A helical surface that mixes nonpolar side chains with serines and charged groups poses a chemical problem: a binder must cover the greasy parts while compensating the polar groups it strips of water. The surface here belonged to an anti-sigma regulatory factor from Eubacteriales, and the binder was a nanobody. All structures and effects on binding came from computed models of the complex, and none was measured.

Target sequence: MSGNFDEITINLPKKAEYLSFVRLTVSGLVSKIGFDIDTVEDIKVVVSEICSRIVSSDCDPNQYYDIKFKLYKDGFQAVFKVPHCLAQCLFEGDSGEFAKAIISSLTDEFSITCSDNCIITIGKNLGDSVNG

Starting nanobody: EVQLVESGGGLVKPGGSLRLSCAASGFTVSDVSMAWFRQAPGKEREFVSAITRRGKTRYADSVKGRFTISRDNAKNSLYLQMNSLRAEDTAVYYCAAQVYGEDGIPKTYWGQGTLVTVSS

The two are predicted to dock like this:
């Protein structure tokens, strides 16, 4: 995914009660891109899974987190900038391996890249619903 | 109470087949994502296969084309059909489910495991 995009960032408290807001926001944002309804649901599941892990984690003293959405003509990305300590916790253990497998099965791009902070990126291309 | 009970493990020769079963209670298998993991002696537990709520399936590269994940909603059970078994498939196999609890936070549940031994 490259080229022009709109970028929308939301800042959320680390509380489970806002997970439904995230799902509704994703649904509203990706509706303009032309994904079929099953793909929209897959994107919602993936974003919600990452958010639920951020919300549930004890590893990070921050009370808020950001989600950056990038809306391309031909695709969608969600980007999470997290500290190293949180990134280590998010997908640790067998539960984390399960989550990574589900995220990978529903997206075209899934990466965790670390430097000063860690960047979690998921992406979905228009017209490509199966890319494991 | 959520419970997962695996069965169907055993001893099999290379090239053989086994079908693992996982009986679920406390939730409906079609409402959640489920997976099979395995743990070989001296190794960490590794992903084998998953099926999403809507029936999309994924496989580890090492088993792709040989293993098939499926479910039976009437029996509330998950299955793993394992064909063309190799010595490298020897492991304890675990059934897993992500079940959403209060507040929408998923929790992963695991079965006790069933041993599969592939040897000459």
């Amino acid at each position: 995914m490259s080229g022009n995009f709109d970028e929308i960032t939301i800042n959320l408290p680390k509380k489970a009660e806002y997970l439904s807001f995230v799902r509704l926001t994703v649904s509203g944002l990706v509706s303009k891109i032309g994904f079929d309804i099953d793909t929209v649901e897959d994107i919602k599941v993936v974003v919600s899974e990452i958010c639920s892990r951020i919300v549930s984690s004890d590893c990070d003293p921050n009370q808020y987190y950001d989600i950056k959405f990038k809306l391309y003509k031909d695709g969608f990305q969600a980007v999470f900038k997290v500290p190293h300590c949180l990134a280590q916790c998010l997908f640790e253990g067998d539960s984390g391996e399960f989550a990574k497998a589900i995220i990978s099965s529903l997206t075209d791009e899934f990466s965790i890249t670390c430097s000063d902070n860690c960047i979690i990126t998921i992406g979905k291309n228009l017209g490509d619903s199966v890319n494991g | 109470e959520v419970q997962l009970v695996e069965s169907g493990g055993g001893l099999v020769k290379p090239g053989g087949s086994l079908r693992l079963s996982c009986a679920a209670s406390g939730f409906t298998v079609s409402d959640v994502s489920m997976a099979w993991f395995r743990q070989a002696p001296g190794k960490e537990r590794e992903f084998v296969s998953a099926i999403t709520r809507r029936g999309k399936t994924r496989y580890a590269d090492s088993v792709k084309g040989r293993f098939t994940i499926s479910r039976d909603n009437a029996k509330n059970s998950l299955y793993l059909q394992m064909n063309s078994l190799r010595a490298e498939d020897t492991a304890v196999y675990y059934c897993a489910a992500q079940v959403y609890g209060e507040d929408g936070i998923p929790k992963t549940y695991w079965g006790q495991g069933t041993l599969v031994t592939v040897s000459s």

Numbering ran sequentially along each chain, without an antibody scheme. Initially, binder Ser33, Ala35, Phe37, Ala96 and Gln98 surrounded target Phe98. Binder Arg45, Arg54 and Lys56 formed salt bridges with target Asp94, Asp38 and Asp42, respectively. Each mutant was made from the best design so far, the incumbent.

The K56G/Q98E/G101N mutant was predicted to lose affinity. In CDR2, Gly56 gave up the salt bridge to target Asp42. In CDR3, Glu98 still lay against target Phe98 but brought a negative charge near target Glu49, while position 101 remained without a lasting contact. Either electrostatic change could have been responsible, and the starting design stayed.

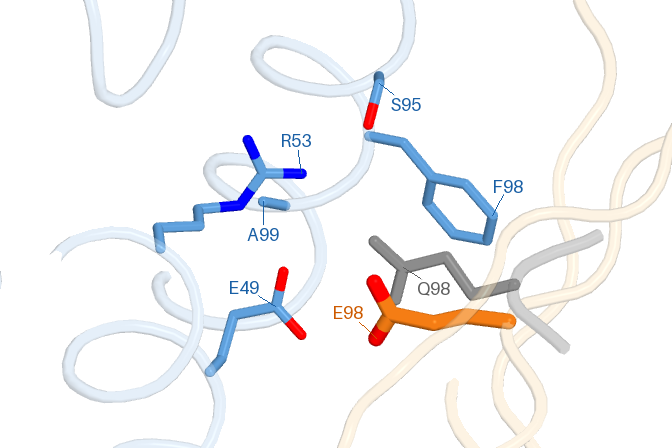
Q98E near target Glu49 and Phe98, with the old side chain gray, the new one orange and target residues blue. In every panel, a dashed line is a polar contact in that particular model; the text follows the consensus of the predictions, so the two can differ.

The models suggested that I105L/T108I strengthened binding. In CDR3, Leu105 met target Ala16 and Ser52, as isoleucine had. Ile108 surrendered threonine's hydrogen bond to target Ser95 but stayed against that residue and also reached target Phe98. Covering more of the ring plausibly repaid the lost bond, although neither substitution was tested alone. This mutant became the incumbent.

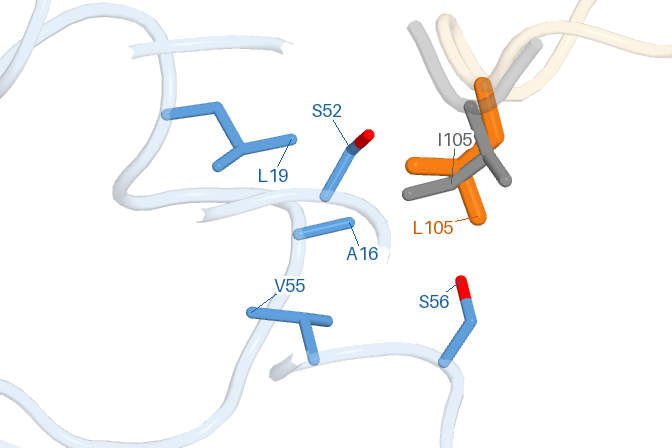
I105L beside target Ala16, Leu19 and Ser52.

What T52N/I108R did to predicted binding was weaken it greatly. Binder Thr52 had rested on target Ile102 and Leu106, whereas Asn52 only grazed target Asp42. Arg108 gained a salt bridge to target Glu49 and a hydrogen bond to the target Ser95 backbone, but approached the target's positive Arg53. Lost packing and repulsion may have outweighed those gains.

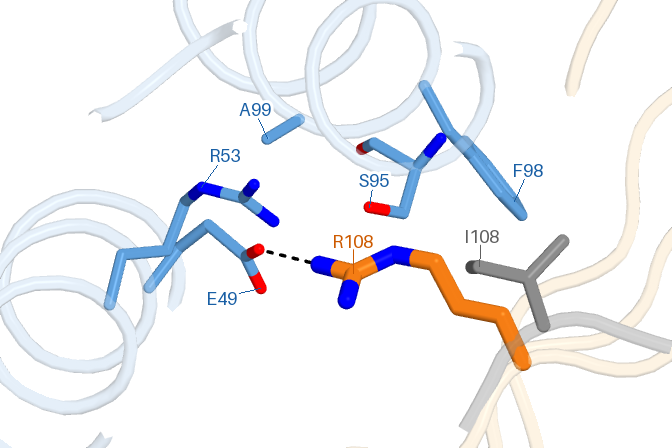
I108R among target Glu49, Arg53, Ser95 and Phe98.

The binder was next modified through T52S/G104D, and its computed affinity fell sharply. Lacking threonine's methyl group, binder Ser52 let go of target Ile102 and Leu106. In CDR3, Asp104 paired with target Arg23, where glycine had made no lasting contact. Since that pairing looked favorable, suspicion fell on the serine.

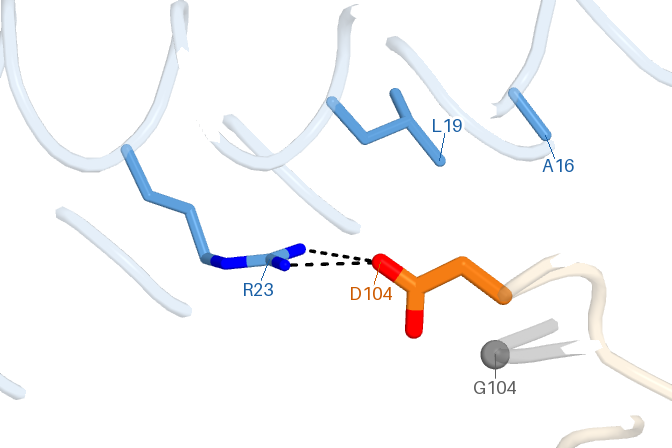
G104D beside target Ala16, Leu19 and Arg23.

As a variant of the incumbent, S33P/T52S/G104D was a much weaker binder in the models. In CDR1, Pro33 kept serine's contacts with target Phe98 and Ile102. Binder Ser52 reached only target Leu106, and Asp104 again paired with target Arg23. Threonine's removal remained a suspect, but the contacts hardly explained so large a loss.

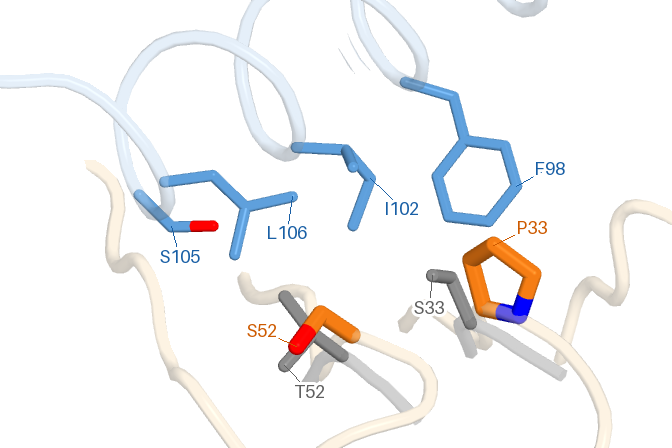
T52S and S33P with target Phe98, Ile102 and Leu106.

The modelled interaction made by A50P/R58Y lost strength against the incumbent. In CDR2, Pro50 settled on target Ala101, which alanine had only brushed. Tyr58 lay against target Ser104 and Ser105, whereas arginine had covered Ala101 and Ser104. Proline restricts the backbone and lacks an amide hydrogen, so it may have strained the binder.

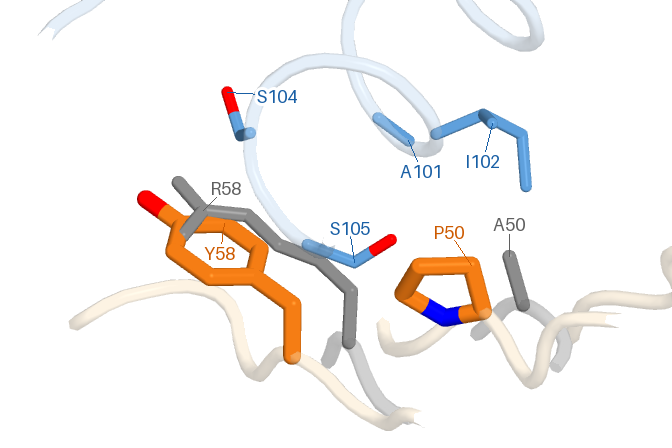
R58Y and A50P near target Ala101, Ser104 and Ser105.

The R58L/A97V mutant was expected to lose a great deal of affinity. Leu58 exchanged arginine's contacts with target Ala101 and Ser104 for Ser105, and binder Thr52 slipped off target Ile102. Val97, like alanine, scarcely reached target Phe98. A shift in the seating of CDR2 was one possible cause.

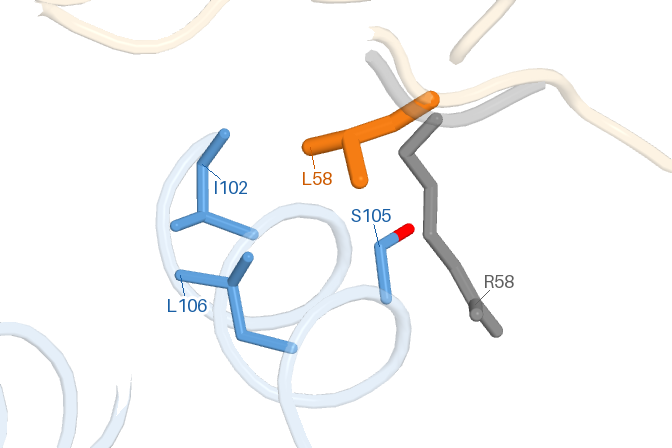
R58L near target Ile102, Ser105 and Leu106, with the old binder laid onto the new pose.

The prediction was that A50W/T52L/R54P weakened binding. Trp50 spread over target Phe98, Ile102, Ser105 and Leu106, far beyond alanine's reach, while Leu52 held only target Leu106. Pro54 abandoned arginine's salt bridges to target Asp38 and Asp42, and binder Ser33 lost its packing. The added bulk apparently failed to cover these costs, even with binder Arg53 now pairing with target Asp42.

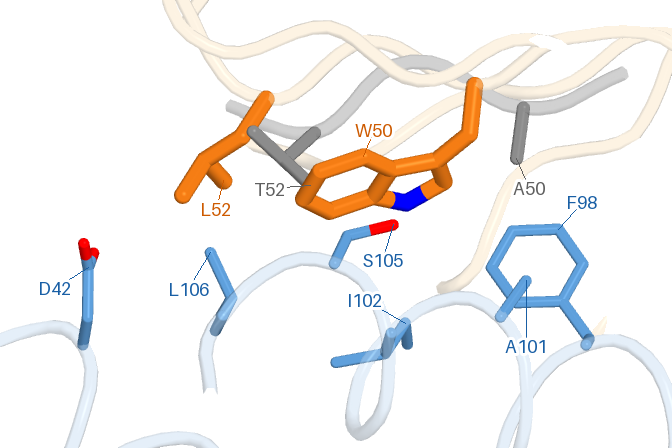
A50W and T52L with target Phe98, Ile102, Ser105 and Leu106.

What M34F/R58Y did to modelled binding was leave it about as it was. Phe34, like methionine, only skimmed target Phe98, and Tyr58 preserved arginine's contacts with target Ala101 and Ser104. A positive charge at binder position 58 thus seemed dispensable, which cast further suspicion on the proline in A50P/R58Y. The incumbent stayed.

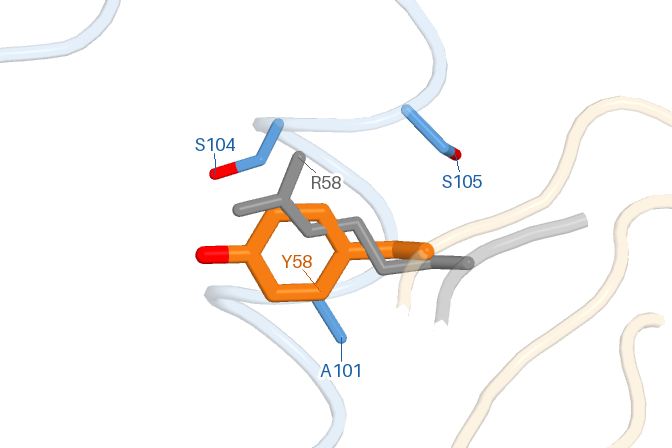
R58Y beside target Ala101, Ser104 and Ser105.

With R53P/R58E/G104D, the binder's predicted affinity rose. Pro53 dropped arginine's glancing contact with target Val45, and Glu58 retained target Ala101 but not Ser104. Asp104 paired with target Arg23 and leaned on Leu19, while binder Gln98 gained a hydrogen bond to target Glu49.

The aspartate plausibly helped now that binder Thr52 was present, although its contribution was not isolated. Thr52 lost target Ile102 and binder Lys56 lost its salt bridge, so neither contact appeared essential. All three substitutions were carried forward.

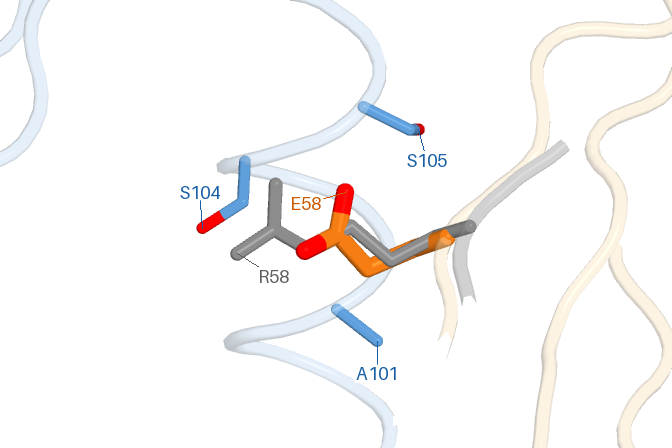
R58E beside target Ala101, Ser104 and Ser105.

Relative to this incumbent, Q98L/Y100Q was computed to be a weaker binder. Binder Gln98 and Tyr100 had both hydrogen-bonded to target Glu49. Leu98 kept only the packing against target Phe98, and Gln100 found no stable partner. Depriving an interfacial carboxylate of its donors was a likely cost.

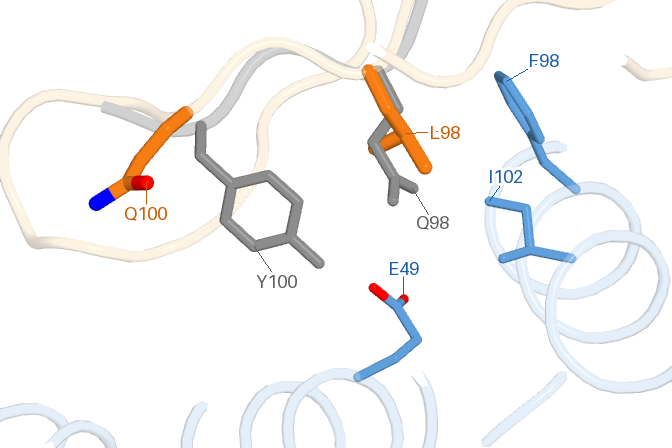
Q98L and Y100Q near target Glu49 and Phe98.

The predicted interaction of M34W/A35I/A97W lost much of the incumbent's strength. Neither tryptophan kept its predecessor's faint contact with target Phe98, though Ile35 met the ring as alanine had. Binder Phe37 and Glu58 came away from target Asp94 and Ala101, respectively. So much extra volume may have distorted the nanobody's binding face.

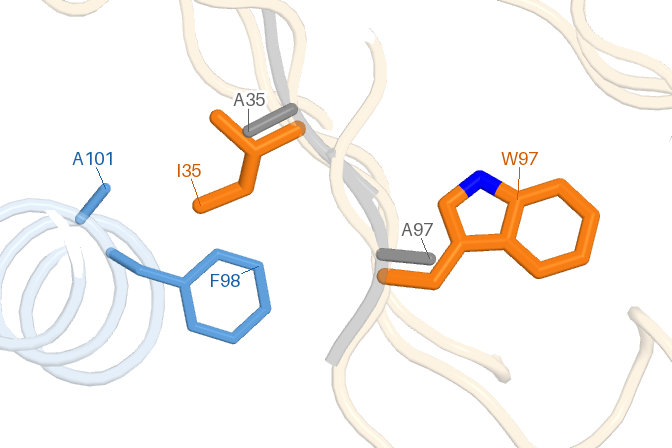
A35I and A97W with target Phe98 and Ala101.

The S33T/E58M/D104N mutant was predicted to suffer a large loss of affinity. Thr33 kept serine's contacts, and Met58 extended from target Ala101 to Ser104 and Ser105. Neutral Asn104 lost the salt bridge to target Arg23 and merely brushed Leu19 and Ser20. Because asparagine resembles aspartate in size, the missing charge was a reasonable suspect.

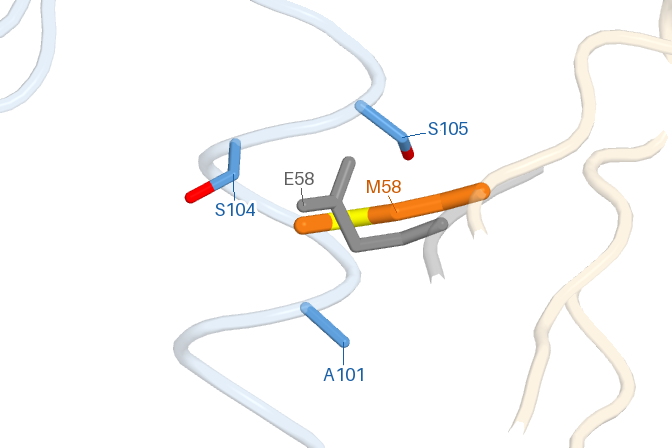
E58M beside target Ala101, Ser104 and Ser105.

The calculations indicated that K56A/Y100R/K107T strengthened binding. Ala56 kept lysine's contact with target Ser105 but not Leu106, and position 107 had no stable partner before or after. Arg100 traded tyrosine's hydrogen bond to target Glu49 for bonds to target Ser48 and Ser52, and binder Pro106 also settled against the latter. Arginine's long reach and multiple donors may have suited these hydroxyls enough to offset nearby target Arg23. This mutant became the incumbent.

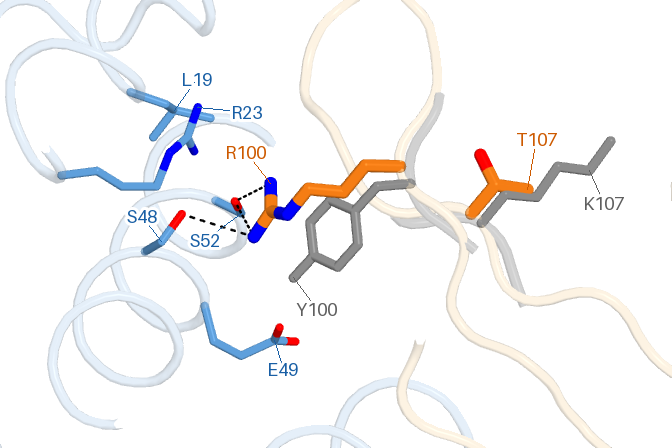
Y100R and K107T with target Arg23, Ser48, Glu49 and Ser52.

What M34V/E58I/D104Q did to computed binding was weaken it severely. Val34 remained marginal to target Phe98, and Ile58 added contacts with target Ile102 and Ser105. Gln104 lost the pairing with target Arg23 and only grazed Ala16, Glu17 and Leu19. Binder Arg54 also lost its bridge to target Asp38, and Arg100 its bond to target Ser52. Extra packing seemed a poor exchange for these polar interactions.

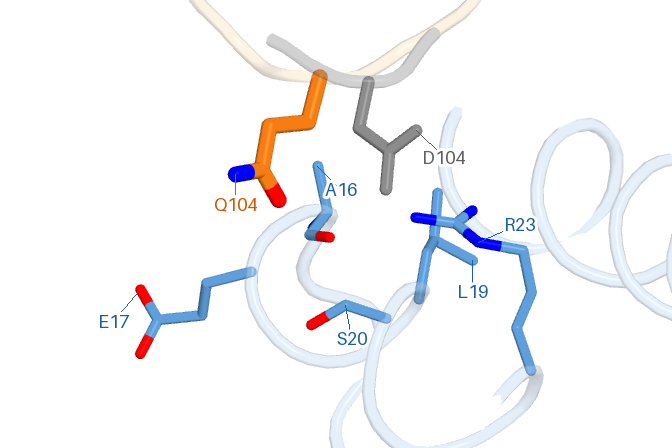
D104Q among target Ala16, Glu17, Leu19 and Arg23.

When the binder was modified through Q98L/L105Y/I108S, its expected affinity fell steeply. Leu98 could not hydrogen-bond to target Glu49, and the small Ser108 left target Phe98. Tyr105 kept target Ala16 but moved from Ser52 to Val55 and Ser56, while binder Arg100 lost its bonds to the serines. The damage appeared to be spread across CDR3.

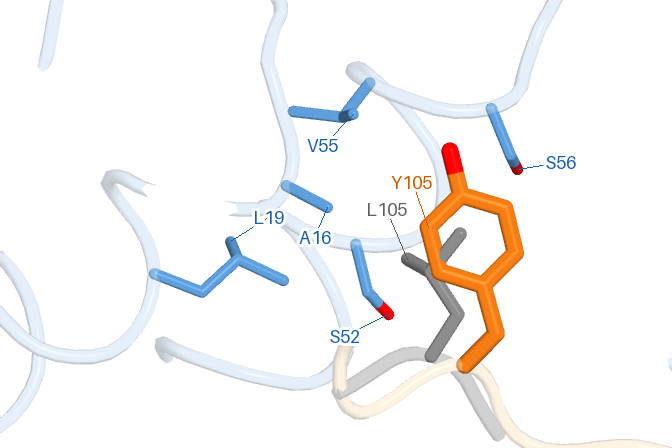
L105Y near target Ala16, Ser52, Val55 and Ser56.

As a variant of the incumbent, A35L/E58Y/R100K was predicted to be a far weaker binder. The replaced residues had met target Phe98, Ala101, and the Ser48 and Ser52 pair, respectively. The mutant could not be placed reliably on the target, so no new contacts could explain the result.

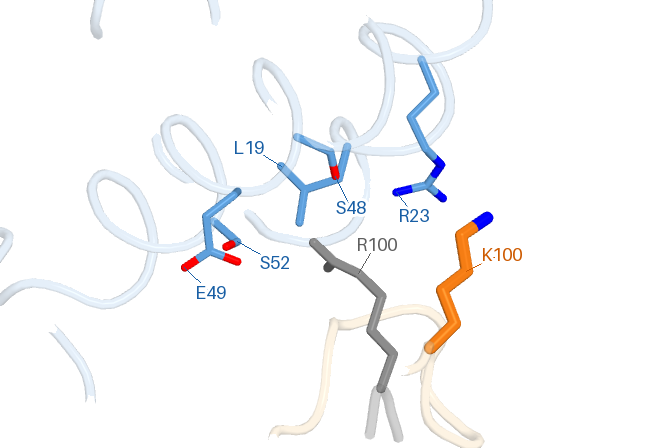
R100K with target Arg23, Ser48, Glu49 and Ser52.

The modelled interaction made by S33T/D104S lost a great deal of strength against the incumbent. Thr33 preserved the contacts with target Phe98 and Ile102, whereas Ser104 released target Leu19 and Arg23. Every mutant that removed Asp104 had fared much worse, with or without S33T, which pointed to the carboxylate without clearing the threonine.

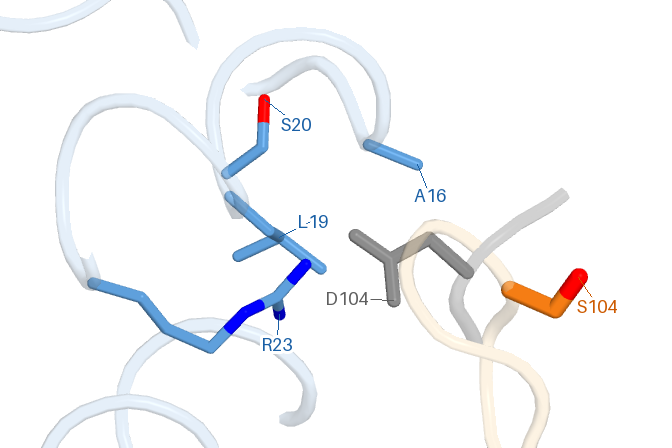
D104S beside target Leu19, Ser20 and Arg23.

The best design overall therefore combined I105L/T108I, R53P/R58E/G104D and K56A/Y100R/K107T. It was predicted to bind far better than the starting nanobody, and its interface was modelled with confidence.

Final nanobody: EVQLVESGGGLVKPGGSLRLSCAASGFTVSDVSMAWFRQAPGKEREFVSAITPRGATEYADSVKGRFTISRDNAKNSLYLQMNSLRAEDTAVYYCAAQVRGEDDLPTIYWGQGTLVTVSS

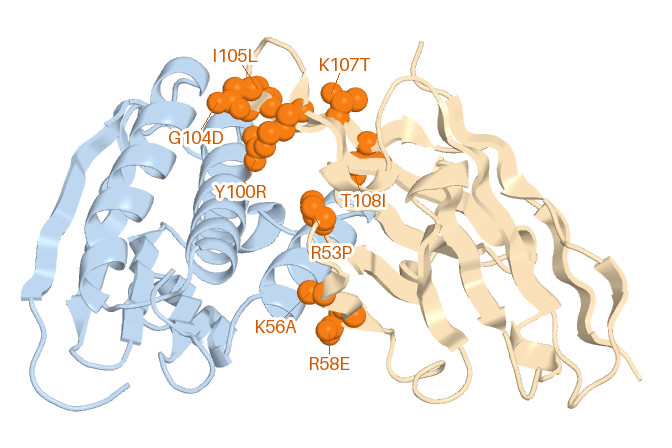
The whole final complex, with the target pale blue, the binder pale orange and side chains that differ from the start as orange spheres.

Because substitutions came in groups, the preferences at single positions remained inferences. The predictions favored a close fit around target Phe98, with small side chains at binder positions 33 and 35, an aromatic Phe37 and a nonpolar Ile108. They also favored binder Thr52 against target Leu106, and binder Leu105 against target Ala16 and Ser52.

Around this core, the favored design matched the target's polar groups: binder Asp104 with target Arg23, Gln98 with target Glu49, Arg100 with target Ser48 and Ser52, and Arg45 and Arg54 with the target's aspartates. Extra packing at binder position 58 brought no evident reward. The predictions went against mutants that replaced Thr52, neutralized Asp104, put an acid or leucine at position 98, or loaded positions 35, 50 and 97 with larger side chains.